Biochemist: The binder, a nanobody, covers a largely helical surface on a cyanobacterial DUF4365 domain-containing protein.

Target: MENKSCFHWIVRNNFDDADFWLVNKGSLKDLGNPVKQFQPYYTGLKCPVLILPEYGYYLCVYFQQIGVWRKYAIGATNYQSLRITDIRRIFNELSQQHSMQYNGGINVKITY

Starting binder: EVQLVESGGGLVQAGGSLRLSCVASGIGASLNFAAWYRQPPGNERDWVATIILRFPYYADSVKGRFTVSRDNAKNTLYLQMNSLEPEDTATYYCWDILRNIWGQGTLVTVSS

What is that surface like?

Structural biologist: It mixes the target's hydrophobic Y55, Y62, F63, I66 and L94 with its polar K71, E93 and Q97. Numbering is sequential along each chain, not an antibody scheme. All structures and outcomes here are computed, so they are plausible but unmeasured. Each mutant is compared with the parent, the best design so far.

Biochemist: After N32E and A35W in CDR1, with L98T and R99T in CDR3, does the binder bind more or less avidly?

Structural biologist: Less avidly, the model suggests. In the parent, N32 hydrogen-bonds to target E93 and L98 rests on target L94 and Q97, while A35 and R99 only graze the target. The mutant has no reliable pose. Glutamate might repel E93, but no edit is isolated.

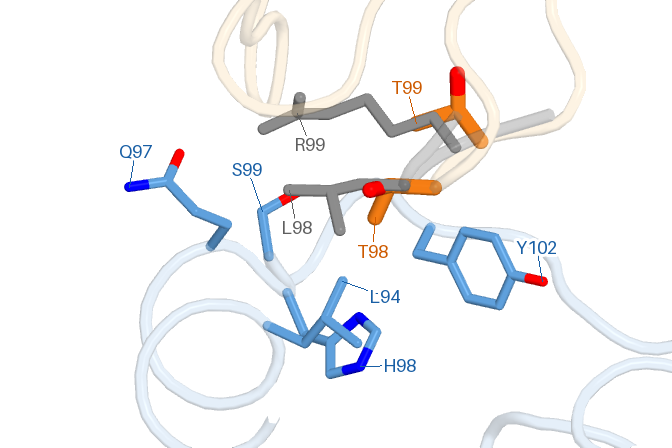
L98T and R99T overlaid on the parent's pose near target L94, Q97 and H98, with old side chains gray, new ones orange and target residues blue. Throughout, dashed lines are the polar contacts of just the one model drawn; the description keeps to bonds found in a majority of the models.

Biochemist: Would a mutant with I52V and Y57L in CDR2, plus R99K, be preferred over the parent?

Structural biologist: No, the parent is predicted to bind better. Its I52 touches target F63, and its Y57 lies across target I66, G67, V68 and K71. Smaller replacements may underfill that patch, though the mutant's placement is uncertain.

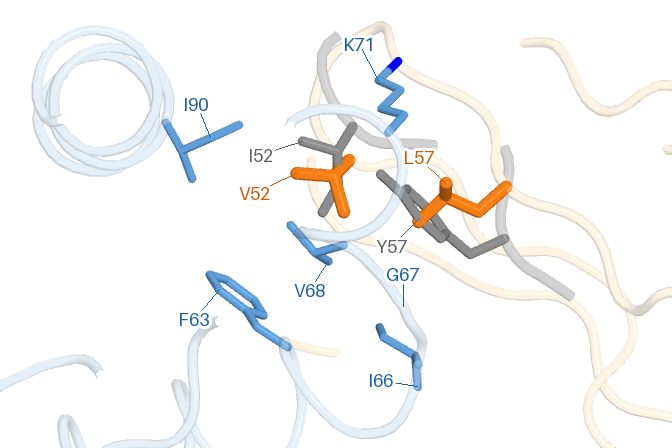
Y57L and I52V near target F63, I66, V68 and K71.

Biochemist: Are F33M in CDR1, T50V and L53Y in CDR2, and W95F in CDR3 likely to hurt the interaction?

Structural biologist: Yes, they likely hurt it, and no convincing complex emerges. In the parent, F33 sits against target F63 and L94, L53 meets target E93, and T50 and W95 engage target Y62. So much changes that blame cannot be assigned.

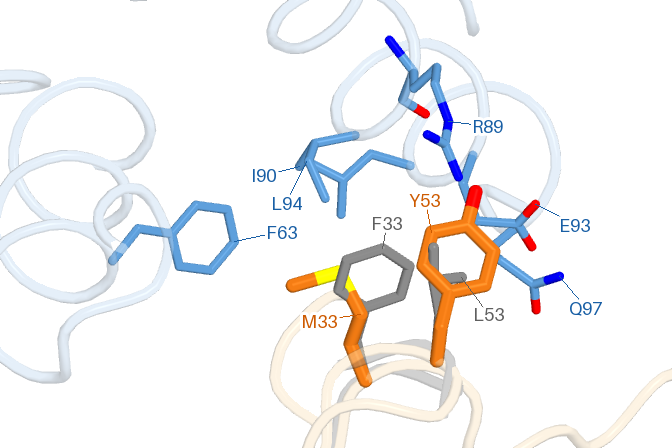
L53Y and F33M overlaid on the parent's pose near target F63, E93 and L94.

Biochemist: What verdict would you give A35K, T50Q and I97L, one in each CDR?

Structural biologist: Unfavourable; predicted binding goes down, with no dependable pose. The parent's A35 and T50 lie by target Y62, where longer polar side chains may fit poorly. Its I97 hydrogen-bonds to target Y55 through the backbone, which leucine could in principle preserve.

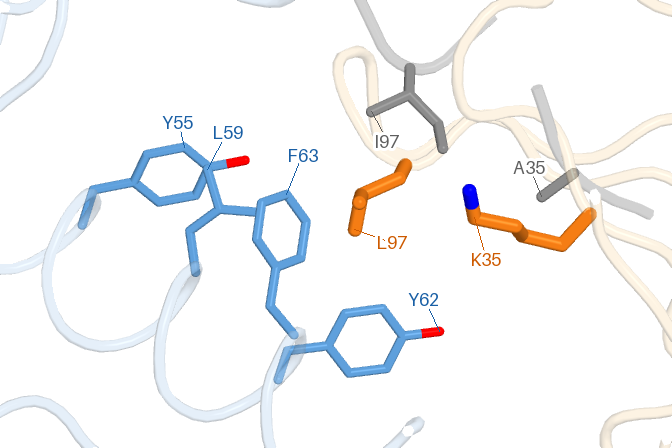
I97L and A35K near target Y55, L59 and Y62.

Biochemist: Is L98E alone an upgrade or a downgrade?

Structural biologist: A predicted downgrade. Leucine lies against target L94 and Q97, whereas the glutamate mutant cannot be placed with confidence. Burying a carboxylate there probably costs favourable contact with water.

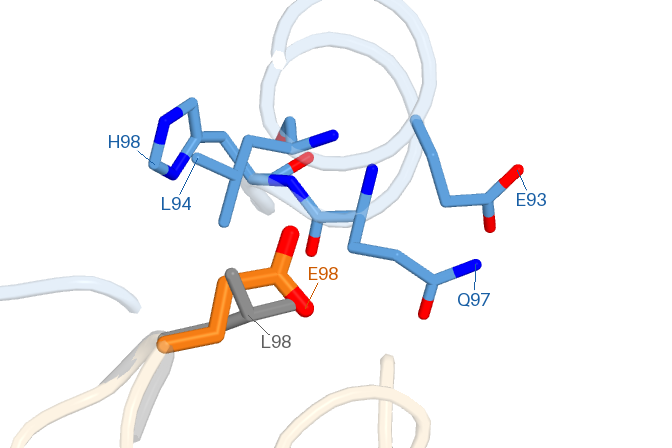
L98E overlaid on the parent's pose near target E93, L94 and Q97.

Biochemist: With T50Y and F55V in CDR2, plus R99H, does the binder hold on as well as before?

Structural biologist: Yes, about as well in the model. Y50 keeps contact with target I66 but loses threonine's hydrogen bond to target Y62. V55 only brushes target K71, where phenylalanine packed, and H99 makes no lasting contact. New packing of binder W95 on target Y55 and binder L98 on target H98 may compensate. The parent stays.

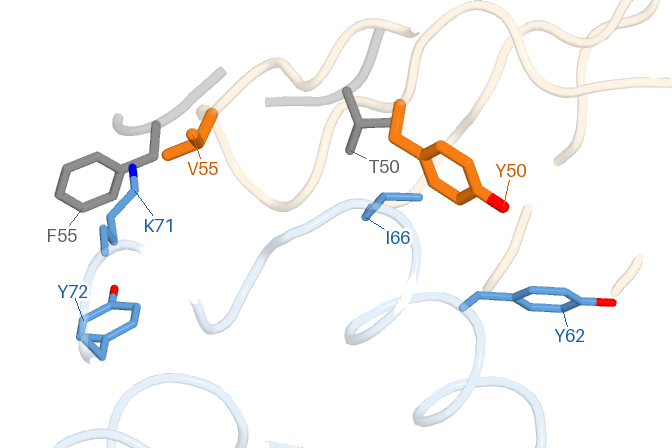
T50Y and F55V near target Y62, I66 and K71.

Biochemist: After I52F, is binding more or less avid?

Structural biologist: More avid, by prediction. Isoleucine reached only target F63, while phenylalanine also meets target V68 and I90, apparently filling a hydrophobic hollow. Binder I97 also gains contact with target Y62. This mutant becomes the parent.

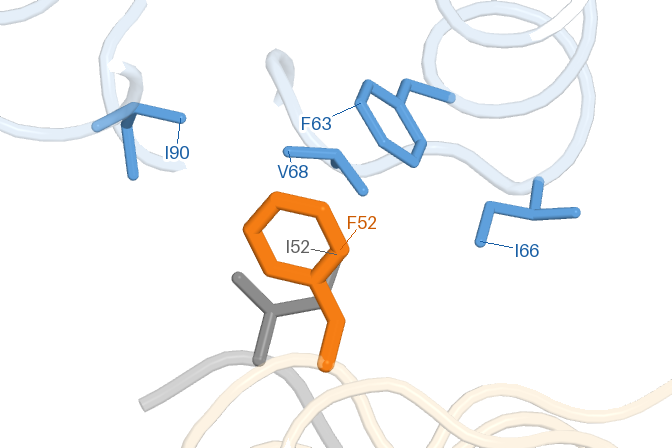
I52F near target F63, V68 and I90.

Biochemist: Would A29R in CDR1 with R99Q be preferred over that parent?

Structural biologist: Yes, it is expected to bind better, and both edits carry forward. The contacts do not explain why. A29 had no steady partner, and R29 merely skims target Q101. Q99 gives up arginine's hydrogen bond to the Q101 backbone, and binder S30 loses its bond to target Q97.

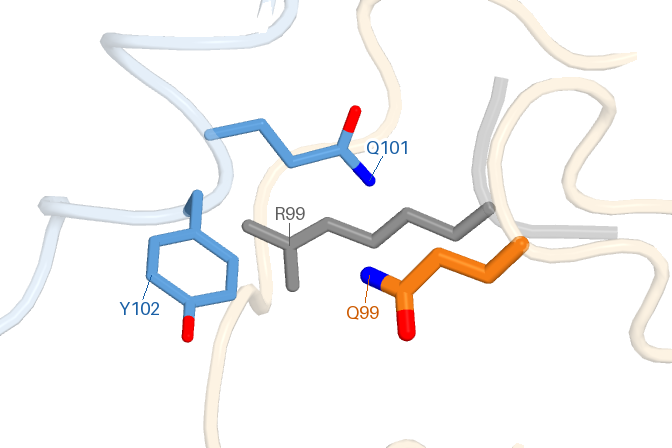
R99Q near target Q101 and Y102.

Biochemist: Are F52H and Y57K likely to hurt?

Structural biologist: Yes, probably severely; the model finds no trustworthy pose. F52 occupied the hydrophobic hollow, and Y57 covered target I66 through V68 while hydrogen-bonding to target K71. Histidine is more polar, and lysine could repel K71, so either may contribute.

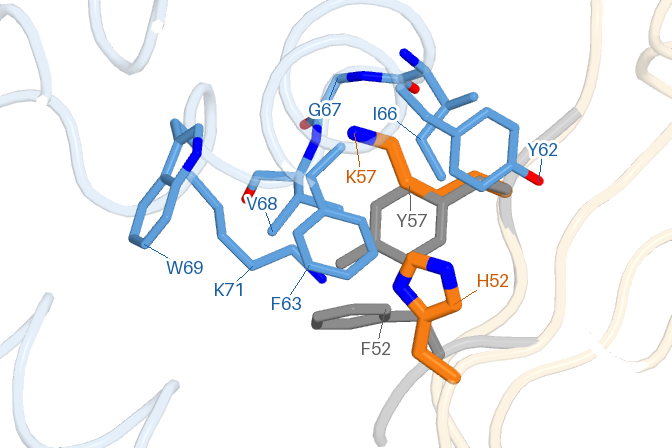
Y57K and F52H overlaid on the parent's pose near target F63, V68 and K71.

Biochemist: What is your verdict on L53G in CDR2?

Structural biologist: Favourable; computed binding goes up, and the edit is kept. Leucine touched target I90 and E93, and glycine makes no steady contact. However, binder F33 now packs against target E93, W95 against target Y55, and I97 against target L59. Removing the side chain may let the loops seat better.

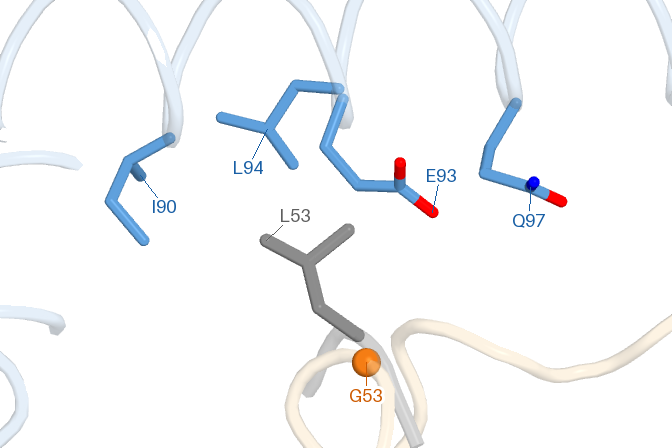
L53G near target I90 and E93.

Biochemist: Are Y57F, I97A and Q99K together an upgrade or a downgrade?

Structural biologist: An upgrade in the prediction, giving a new parent. F57 still covers target I66 through V68 without the hydrogen bond to target K71. A97 keeps the backbone bond to target Y55 but leaves target L59 and Y62, which binder F33 now reaches. K99 rests on target Q101, which glutamine only grazed. No edit earns separate credit.

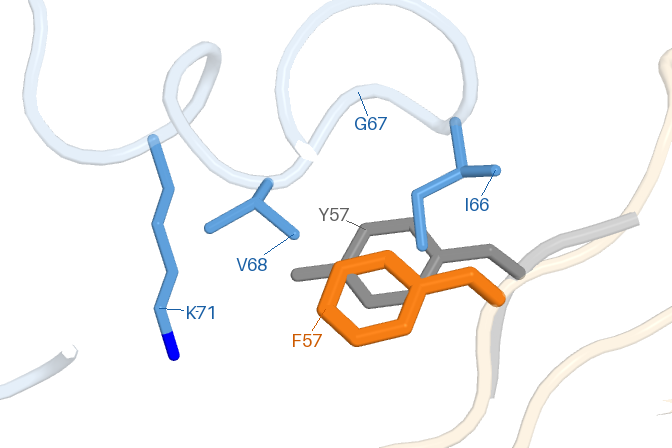
Y57F near target I66, G67, V68 and K71.

Biochemist: With T50L and W95M, does the binder still hold on as well?

Structural biologist: No, it is predicted to hold far less well, and its position becomes unclear. T50 hydrogen-bonded to target Y62, and W95 packed against target Y58 and Y62. Methionine lacks that broad ring, and leucine the hydroxyl, although the earlier mutant containing T50Y held level without this bond.

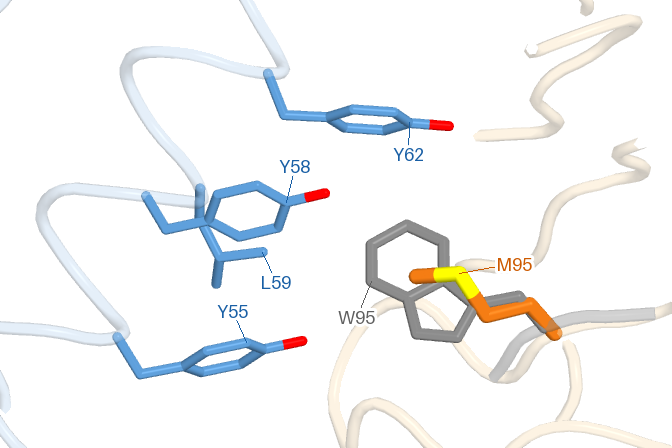
W95M overlaid on the parent's pose near target Y58 and Y62.

Biochemist: After F55W and P56E in CDR2, with L98Y and N100L in CDR3, is binding more or less avid?

Structural biologist: More avid, the model indicates, and all four carry forward. F55 hardly reached target K71, but W55 hydrogen-bonds to target Y72 and packs against target I90 and E93. Position 56 has no steady contact either way. Y98 keeps leucine's contacts with target Q97 and Q101, adds target H98 and I110, and hydrogen-bonds to Q97. N100 met only target Y55, whereas L100 also meets target Y58 and Y112. Binder framework D60 gains a salt bridge to target R70. Broader packing plausibly helps, but the credit is shared.

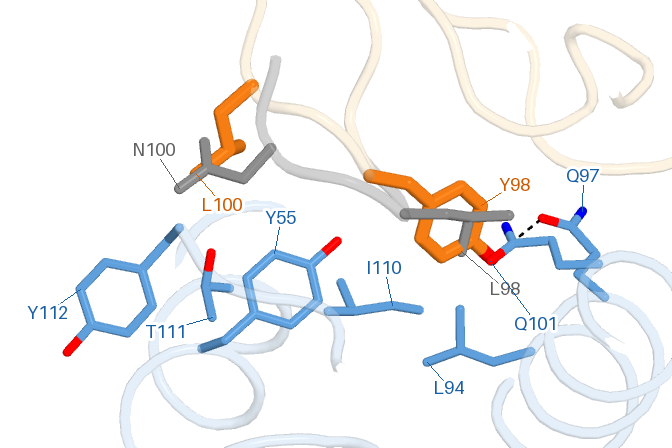
L98Y and N100L near target Y55, Q97, I110 and Y112.

Biochemist: Would Y98D with L100R be preferred over this parent?

Structural biologist: No, the parent should bind far better, and the mutant has no credible pose. Charges replace both the ring that reached target H98 and I110 and the leucine among the target's tyrosines, probably spoiling the packing.

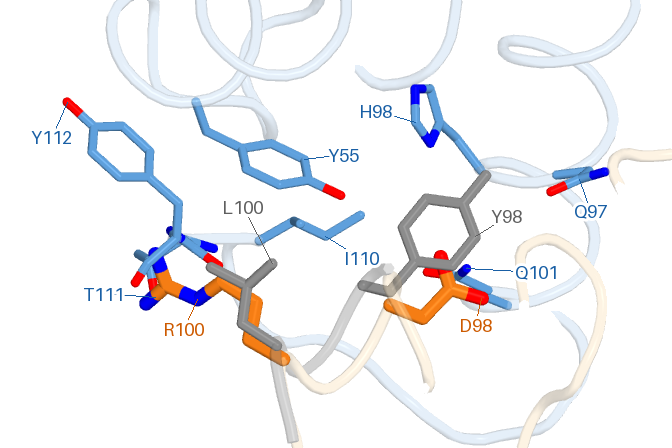
Y98D and L100R overlaid on the parent's pose near target Y55, Q97, I110 and Y112.

Biochemist: Is I27T in CDR1 likely to hurt?

Structural biologist: Yes, it likely does. Isoleucine just brushed target I106, and threonine has no stable partner. Binder R29 also loses target Q101, and binder W95 loses target Y58. Such a marginal residue may act indirectly, by shaping its loop.

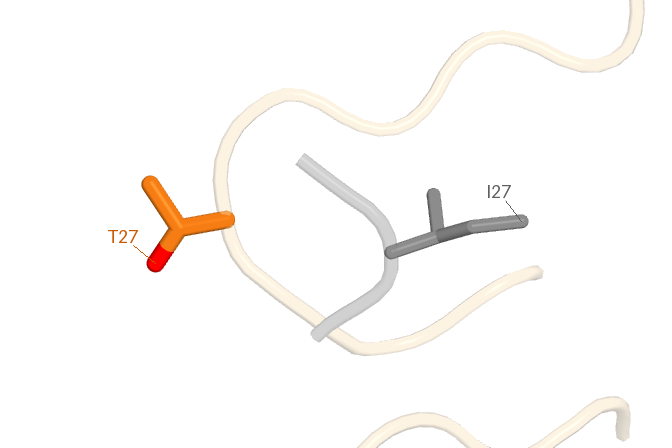
I27T with the parent laid onto the mutant's pose and no target residue close enough to draw.

Biochemist: What verdict would you give Y98A?

Structural biologist: Strongly unfavourable; modelled binding drops sharply. Alanine still touches target Q101 and makes a backbone hydrogen bond to target Y55, but tyrosine's contacts with target Q97, H98 and I110 vanish. So does the salt bridge from binder D60 to target R70. The ring appears to anchor this part of the interface.

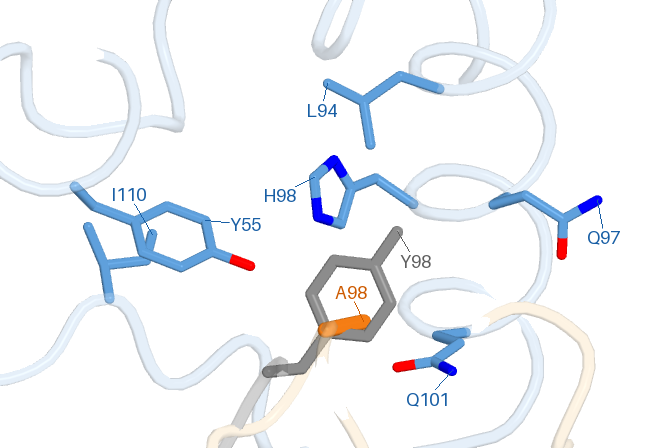
Y98A near target Q97, H98, Q101 and I110.

Biochemist: Is L100R alone an upgrade or a downgrade?

Structural biologist: A large predicted downgrade, with no settled pose. Leucine nestled among target Y55, Y58 and Y112. Arginine can stack on aromatic rings, but its length and charge seem unsuited here, and it is damaging even with binder Y98 intact.

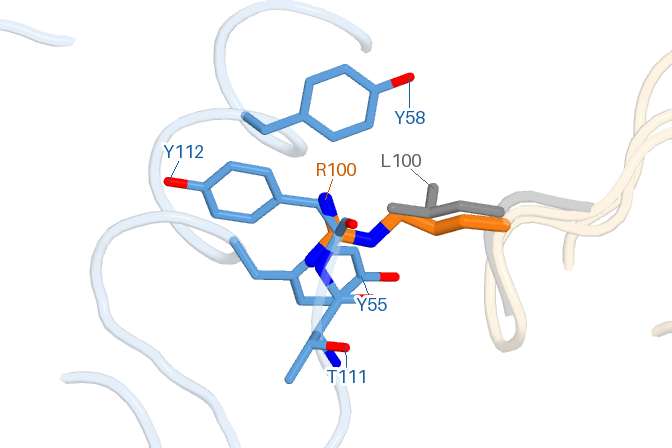
L100R overlaid on the parent's pose near target Y55, Y58 and Y112.

Biochemist: Which design is best overall?

Structural biologist: The current parent, which carries A29R, I52F, L53G, F55W, P56E, Y57F, I97A, L98Y, R99K and N100L. It is predicted to bind far better than the start, with a confidently modelled interface.

Final binder: EVQLVESGGGLVQAGGSLRLSCVASGIGRSLNFAAWYRQPPGNERDWVATIFGRWEFYADSVKGRFTVSRDNAKNTLYLQMNSLEPEDTATYYCWDAYKLIWGQGTLVTVSS

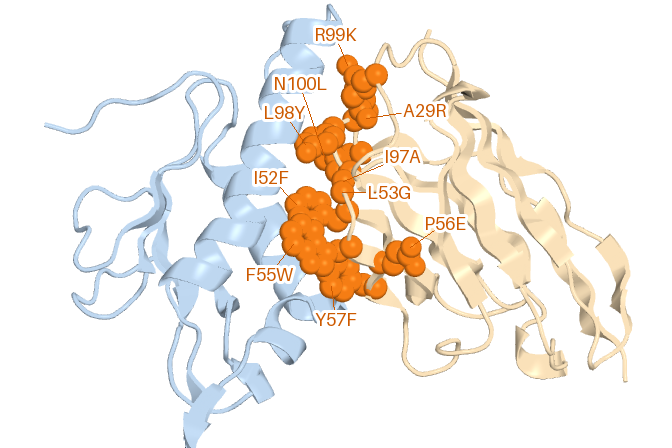
The final complex, with the target pale blue, the binder pale orange and side chains that differ from the start as orange spheres.

Biochemist: What does this target want from a binder?

Structural biologist: The predictions favour large, uncharged side chains on its hydrophobic patches. The clearest cases are phenylalanine at binder 52 against target F63 and I90, tyrosine at 98 against target Q97, H98 and I110, and leucine at 100 among the target's tyrosines. Binder F33, W55, F57 and W95 extend that packing, though none is tested alone.

The polar links are binder T50 to target Y62, binder D60 to target R70, and the backbone of binder 97 to target Y55, for which alanine suffices. Bulk is not favoured everywhere, since glycine outdoes leucine at binder 53. On the binder, the predictions argue against threonine at 27, alanine or an acid at 98, arginine at 100, and making 52 and 57 more polar together.